Target, a DMP19 family protein from Massilia: MEPGARGFMDECYEALEQAGQCIDRIAEPCRSALIVRGAMAIFHNGGCQYFFEGDFPDKPDYAMIVEAFRRVGLTGIADDLAGLVALFPFEAPHLHVEKRMALLDDPSPDFDTARARLDDRVFAIDCDQVDQVLDEYILRTRVR

Starting binder, a 76-residue minibinder: FLPDLRVAKKTRVPNPDGDYDIAGVVRNESDRDVTARLYDIDRRGKREEVDRKVVPARGTVDFSATTRYMYIDVRP

Structure prediction before any mutation:
């Protein structure tokens, strides 16, 4: 019975609180675990629409979120998200919610197809499976 | 980073009327009762609240709804 993955997510949230909710100050495995857990909660609650209509906490570059998904092993979601983000026709989409909203209100067919694919992939994994993926990531990346 | 509500499962199945039946489970990961608000997106792209359910502290509630649109949003 390792002092384990369950207790580590609690430690990650405590570290985030101590860092003033600044994800840039958080080391791995906590950084990616926190990002993926938060992003998947948003995706499960309201899909890509919800994810892009608001600002992710601490407003990280979307590439940072994509890398977090890759690190934890959710590479299909990482690839789908990266492809979807690349379809925003303006720089720094993470900083421009109004421009994201304009695109969401009148999306190209390519964007619609890409977001439907990402939403389908997200629906294929439930929140308990996400928690298991994160537990495994934490255990395999801890130094000890 | 720590949402109070998580959608634990959600399915979407076409129905004979050409709409979609959405079913799922909402989990409350906090120590207090939280009201979950369920939204559909109207034909103009705006959200419309279609239901509310109290989710007990550390508990779950099932939900179901029918939508003509893309999905049902679940928010505190």
């Amino acid at each position: 019975m390792e002092p384990g993955a369950r207790g580590f997510m609690d430690e990650c949230y405590e570290a985030l609180e101590q860092a003033g909710q600044c994800i840039d100050r958080i080391a791995e495995p906590c950084r990616s675990a926190l990002i993926v857990r938060g992003a998947m909660a948003i995706f499960h609650n309201g899909g890509c629409q919800y994810f892009f209509e608001g600002d992710f906490p601490d407003k990280p570059d979307y590439a940072m979120i994509v890398e977090a998904f890759r690190r934890v092993g959710l590479t299909g979601i990482a690839d789908d998200l990266a492809g979807l983000v690349a379809l925003f026709p303006f720089e720094a989409p993470h900083l421009h919610v109004e421009k994201r909203m304009a695109l969401l209100d009148d999306p190209s067919p390519d964007f619609d197809t890409a977001r439907a694919r990402l939403d389908d992939r997200v629906f294929a994994i439930d929140c308990d499976q996400v928690d298991q993926v994160l537990d495994e990531y934490i255990l395999r990346t801890r130094v000890r | 980073f720590l949402p109070d509500l998580r959608v634990a499962k959600k399915t979407r199945v076409p129905n004979p009327d050409g709409d979609y039946d959405i079913a799922g489970v909402v989990r409350n990961e906090s120590d207090r009762d939280v009201t979950a608000r369920l939204y559909d997106i109207d034909r103009r792209g705006k959200r419309e609240e279609v239901d509310r359910k109290v989710v007990p502290a550390r508990g779950t509630v099932d939900f179901s709804a029918t939508t003509r649109y893309m999905y049902i949003d679940v928010r505190p």

The site lay mostly on the target's helices. It included a nonpolar patch around Leu16, Ile23, Phe56 and Pro57, a polar stretch at His44 and Asn45, and a surface formed by Phe123 and Cys127. Charged side chains, among them Arg37, Glu53, Asp128 and Asp131, were spread around these features. The binder met the site mainly with its N-terminal loop and its first and last strands. All structures and binding effects described here were computed rather than measured.

The mutation L2R was predicted to enhance affinity. In the binder's N-terminal loop, Leu2 had rested against the target's Tyr13, and arginine did the same. Its long side chain can cover an aromatic ring while leaving a charged tip in water, which may suit this position better than a wholly nonpolar group, although no new contact accounted for the gain. This design became the running best.

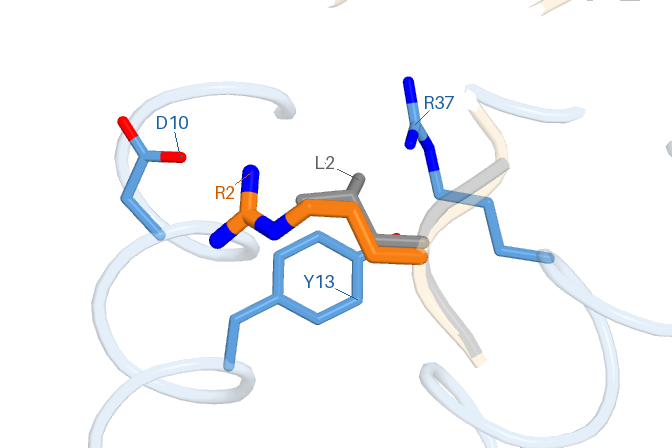
L2R near the target's Asp10, Tyr13 and Arg37, with the old side chain in gray, the new one in orange and target residues in blue. These views use one predicted model apiece and draw its polar contacts as dashes; only those that persist from model to model count as bonds in the text.

With K10Q, the modelled complex seemed more tightly bound. Lys10, on the first strand, had lain against the target's Phe123 and donated a hydrogen bond to the backbone of His44. Glutamine kept only the Phe123 contact, but binder Ala8 now formed a backbone hydrogen bond with the target's Cys127, and binder Tyr71 reached Phe123. The shorter, neutral side chain may have let the strand settle more favorably. K10Q was carried forward.

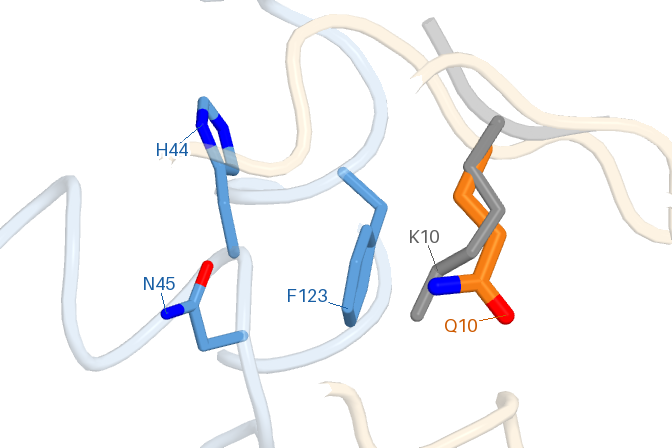
K10Q with the target's His44, Asn45 and Phe123.

The next design, V74S, was computed to be a far looser binder than the running best. Val74, on the last strand, had paired through its backbone with the target's Asn45, whereas serine made no lasting contact. Binder Leu5 and Val7 also lost their backbone hydrogen bonds to Asn45, and new contacts elsewhere did not compensate. Serine has the same backbone groups as valine, so the effect was probably indirect: valine favors an extended strand and may have held this part of the binder in shape.

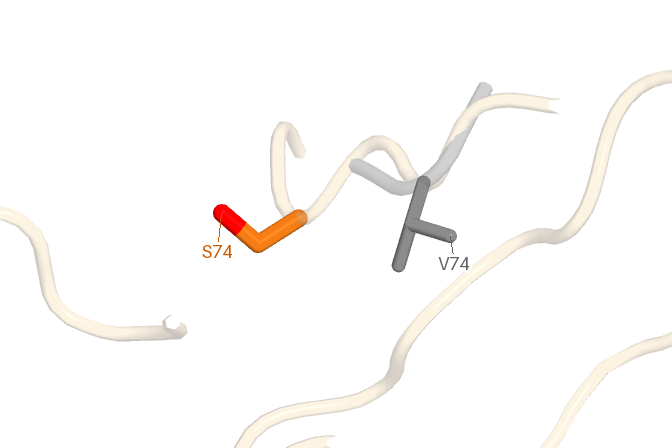
V74S, with the old binder superposed on the new pose and no target residue near enough to be drawn.

The F1S variant was predicted to bind the target much less tightly than the running best. The ring of binder Phe1 had been lodged among the target's Leu16, Ile23, Leu34, Phe56, Pro57 and Asp58. Serine merely grazed Tyr13 and Gln21, and the binder shifted, losing the contact of its Pro3 with the target's Ala41 and the bonds from its first strand to Asn45. A small polar group evidently could not replace the ring as an anchor.

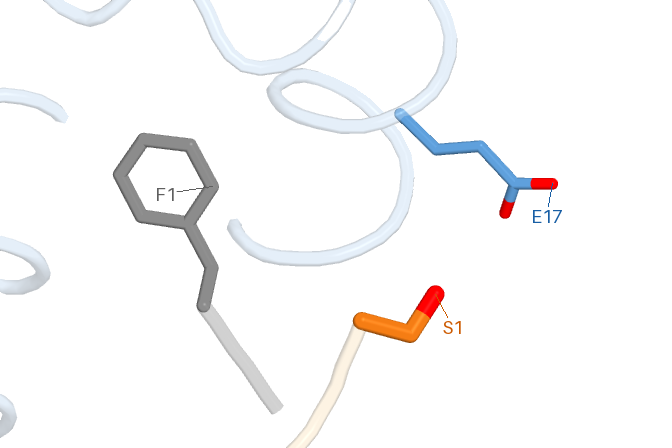
F1S near the target's Glu17, with the old binder superposed on the new pose.

For I41V/R47Q, the prediction was weaker binding. Ile41, on the third strand, had touched the target's Gln49, which the shorter valine no longer reliably reached. Arg47, on the fourth, had formed a salt bridge with Glu53, which neutral glutamine only brushed. The bond from binder Leu5 to Asn45 also disappeared. Either mutation could have been responsible, and neither was kept.

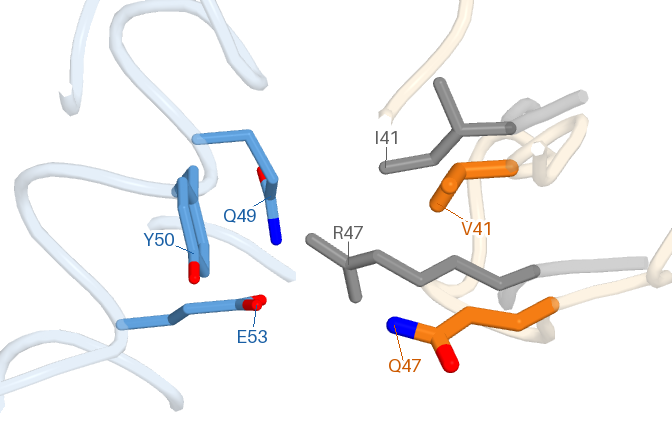
I41V/R47Q with the target's Gln49, Tyr50 and Glu53.

F1H seemed to diminish affinity greatly in the model. No reliable placement of the binder emerged, so the contacts of histidine could not be compared with those of Phe1. Histidine is aromatic but smaller and much more polar, and its ring nitrogens would probably find few partners in the largely hydrocarbon pocket.

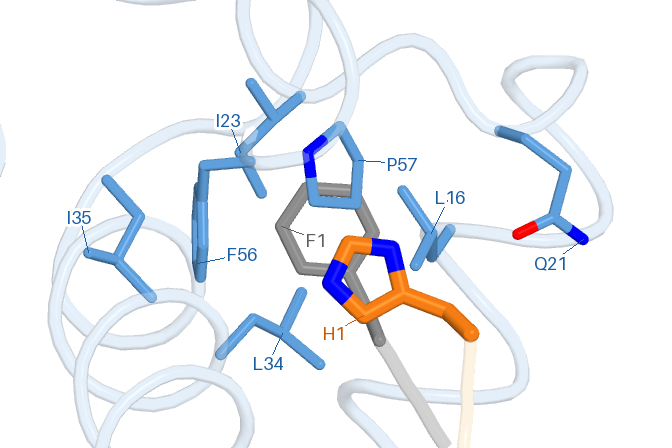
F1H with the target's Leu16, Ile23, Leu34, Phe56 and Pro57.

With E29D, the predicted complex was far more loosely bound. Glu29, in a binder loop, had formed a salt bridge with the target's Arg37 while lying near the like-charged Asp131. Aspartate kept the bridge and escaped that neighbor, and binder Arg2 gained a bridge to Asp10, although Phe1 lost touch with Asp58. These contacts did not explain so large a loss. Possibly the shorter side chain could reach Arg37 only at some cost to the loop's geometry.

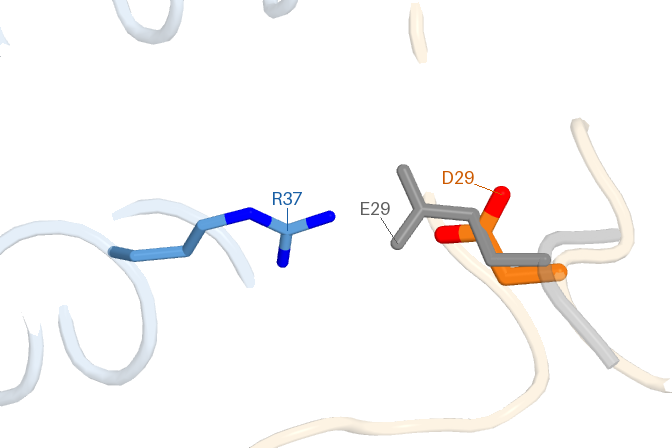
E29D with the target's Arg37.

The design carrying F1A was expected to be a much looser binder than the running best. Alanine gave up the pocket contacts of Phe1 and only skimmed the target's Gln21. Binder Pro3 left Ala41, while Arg2 paired with Asp10 but also approached the positive Arg37. Since alanine is nonpolar, the result suggested that the pocket needed bulk as well as hydrophobicity.

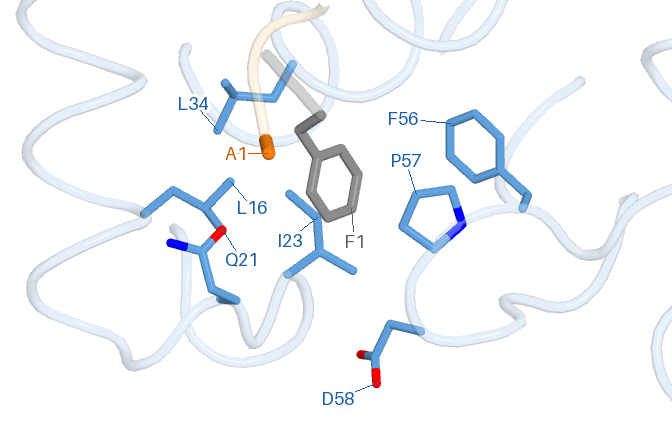
F1A with the target's Leu16, Gln21, Ile23, Leu34, Phe56 and Pro57.

The V7T variant bound more tightly than the running best in the prediction. On the first strand, Val7 had lain against the target's His44 and Asn45, bonding to Asn45 through its backbone. Threonine kept that bond and the His44 contact, and added hydrogen bonds to the His44 backbone and to Asn45. Binder Arg75 also gained a bond to the Asn45 backbone, and Ala8 settled against Cys127. Threonine has nearly the shape of valine, so it probably satisfied these polar groups without disturbing the strand. V7T was retained.

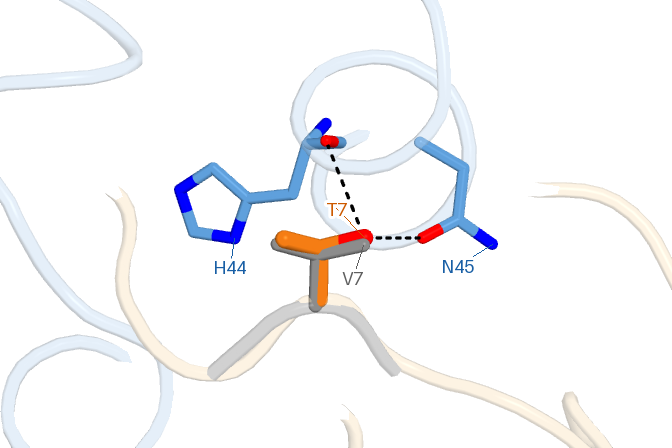
V7T with the target's His44 and Asn45.

For S30T/I41R, the computed verdict was better binding. Neither serine nor threonine at loop position 30 made a persistent contact with the target. Arg41 preserved the contact of isoleucine with the target's Gln49 and added a hydrogen bond to the Gly46 backbone, while binder Arg12 gained a salt bridge with Asp120. The reach and hydrogen-bond donors of arginine offered a plausible explanation, but the mutations were not tested separately. Both passed into the running best.

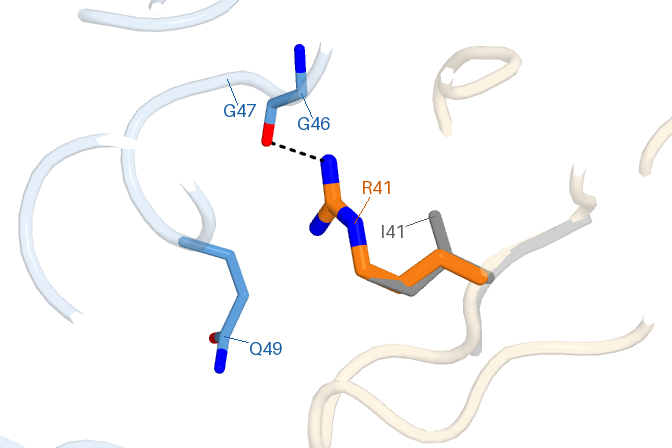
I41R with the target's Gly46, Gly47 and Gln49.

R27V was predicted to diminish affinity. Arg27, on the second strand, had formed a salt bridge with the target's Asp128, and valine had neither the charge nor the length to replace it. The binder also lost the Thr7 bond to His44, the Ala8 bond to Cys127 and the Arg12 bridge to Asp120, though its Lys9 gained a backbone bond to Asp126. The Arg27 bridge may therefore have helped to position the first strand.

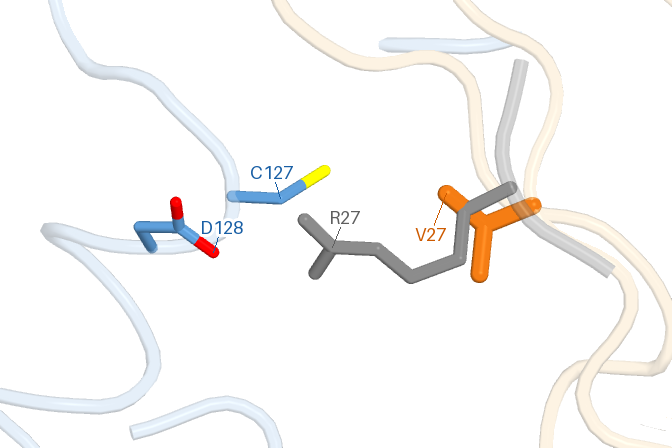
R27V with the target's Cys127 and Asp128.

With F1Y/A8V, the modelled complex seemed far more loosely bound. Tyr1 kept the pocket contacts of phenylalanine except that with the target's Asp58, and Val8, like alanine, touched Cys127 and paired with its backbone. Binder Arg27 came near the like-charged Arg37. Such modest changes left the size of the loss unexplained. A hydroxyl in the pocket or a branched side chain against Cys127 might each be costly, and this design could not distinguish them.

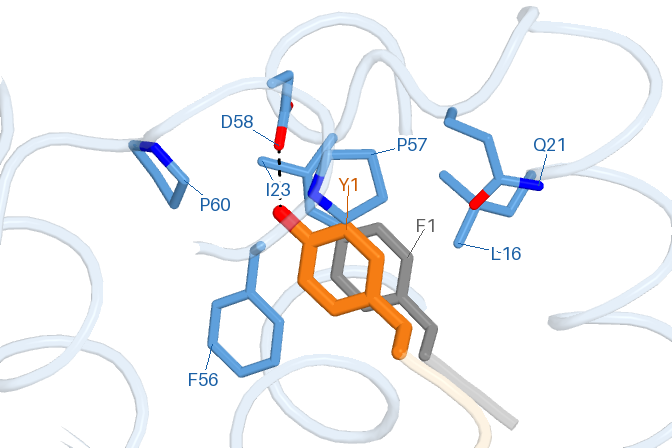
F1Y with the target's Leu16, Ile23, Phe56, Pro57 and Asp58.

Q10V gave a binder predicted to be looser than the running best. Valine still touched the target's Phe123, but along the same strand Arg6 left Cys127, Thr7 lost its bond to His44 and Ala8 lost its bond to Cys127. Lysine, glutamine and valine had all reached Phe123, so that contact alone did not set their order. An unbranched, neutral side chain may have best allowed the neighboring hydrogen bonds to form.

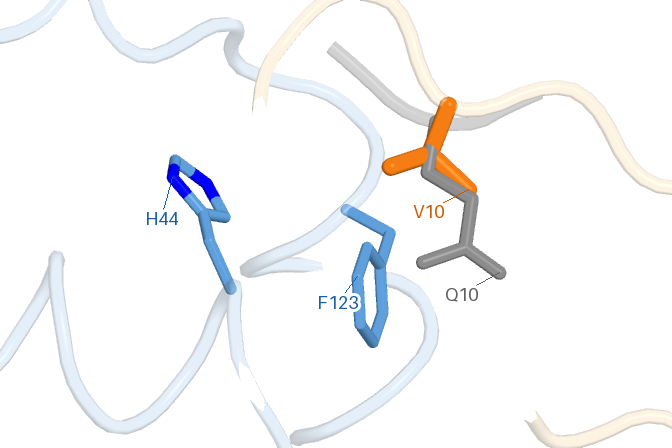
Q10V with the target's His44 and Phe123.

The V74Q/R75V variant was computed to bind far less tightly than the running best. Val74 had paired with the backbone of the target's Asn45, while Arg75 had bonded to that backbone, lain against Tyr50 and formed a salt bridge with Glu53. Neither replacement held a contact, and the binder moved, rearranging the bonds of its first strand. The loss at position 74 echoed V74S, but the share due to removing Arg75 could not be separated.

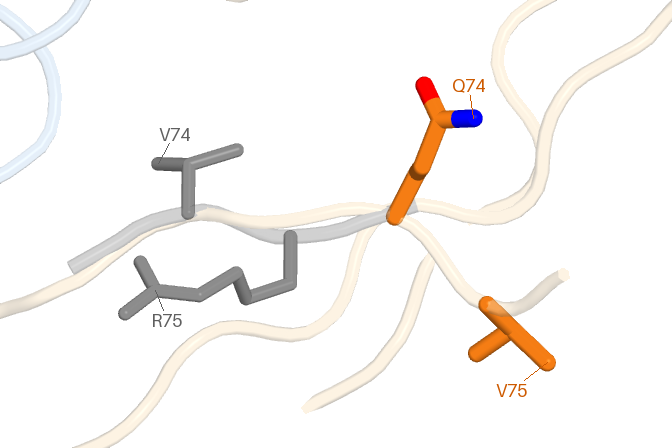
V74Q/R75V, with the old binder superposed on the new pose and no target residue near enough to be drawn.

For A8G, the prediction was weaker binding. Ala8 had both rested on the target's Cys127 and paired with its backbone, whereas glycine scarcely met it. Binder Thr7 lost its bond to His44, Gln10 left Phe123 and Arg12 parted from Asp120, despite gains that included a bond from Arg6 to the Cys127 backbone. Removing the methyl group probably cost packing and made the strand more flexible.

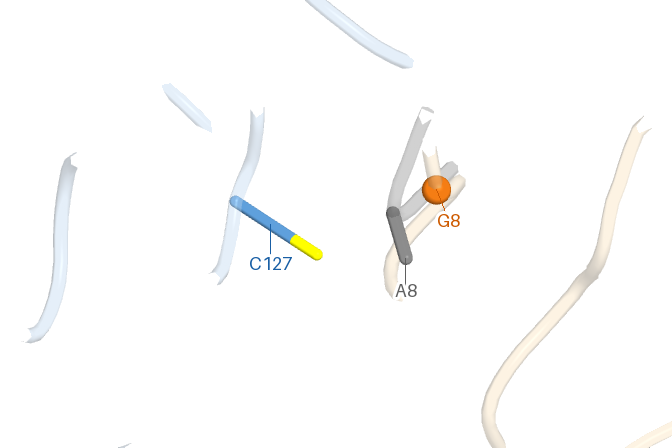
A8G with the target's Cys127.

R27L/E29R seemed to reduce affinity sharply in the model. Leucine abandoned the salt bridge of Arg27 with the target's Asp128, and Arg29 placed a positive charge beside Arg37, where glutamate had been attracted. More distant contacts also went, including that of binder Phe1 with Asp58 and of Arg75 with Asn45. Both mutations removed complementary charges, and their separate effects remained unknown.

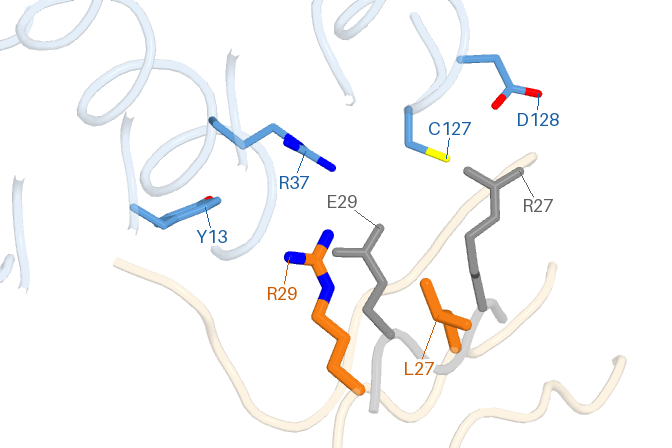
R27L/E29R with the target's Tyr13, Arg37, Cys127 and Asp128.

The best design overall was L2R/V7T/K10Q/S30T/I41R. It was predicted to bind far better than the starting binder, with a confidently modelled interface.

Final binder: FRPDLRTAKQTRVPNPDGDYDIAGVVRNETDRDVTARLYDRDRRGKREEVDRKVVPARGTVDFSATTRYMYIDVRP

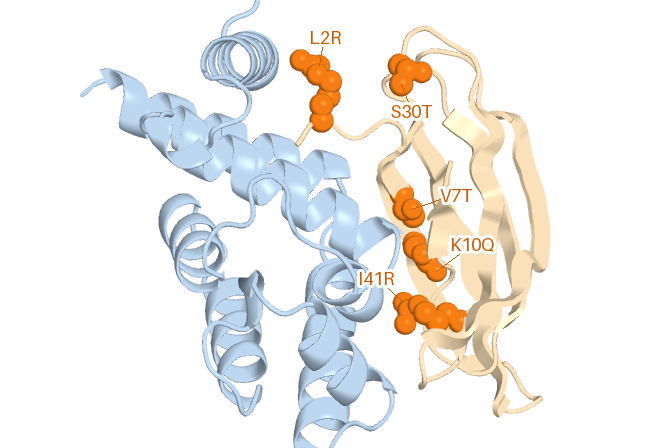
The whole final complex, with the target in pale blue, the binder in pale orange and the side chains that differ from the start as orange spheres.

The predictions favored phenylalanine at binder position 1, filling the target's pocket at Leu16, Ile23, Leu34, Phe56 and Pro57, with arginine beside it on Tyr13. They also favored hydrogen bonding around the target's His44, Asn45 and Cys127, supported by threonine at binder position 7, alanine at 8, glutamine at 10 and valine at 74. Around these, the preferred binder offered long, complementary charged side chains: Arg27 to the target's Asp128, Glu29 to Arg37, and Arg47 and Arg75 to Glu53, with Arg41 reaching Gly46 and Gln49. The evidence for positions 41, 47 and 75 came only from paired mutations.

The predictions argued against small or polar residues at position 1, glycine at 8, valine at 10 or 27, aspartate at 29 and serine at 74. Tyrosine at 1, valine at 8 and a positive charge facing Arg37 were suspect, though never isolated. Even conservative mutations that kept their own contacts could carry a large predicted cost against this target.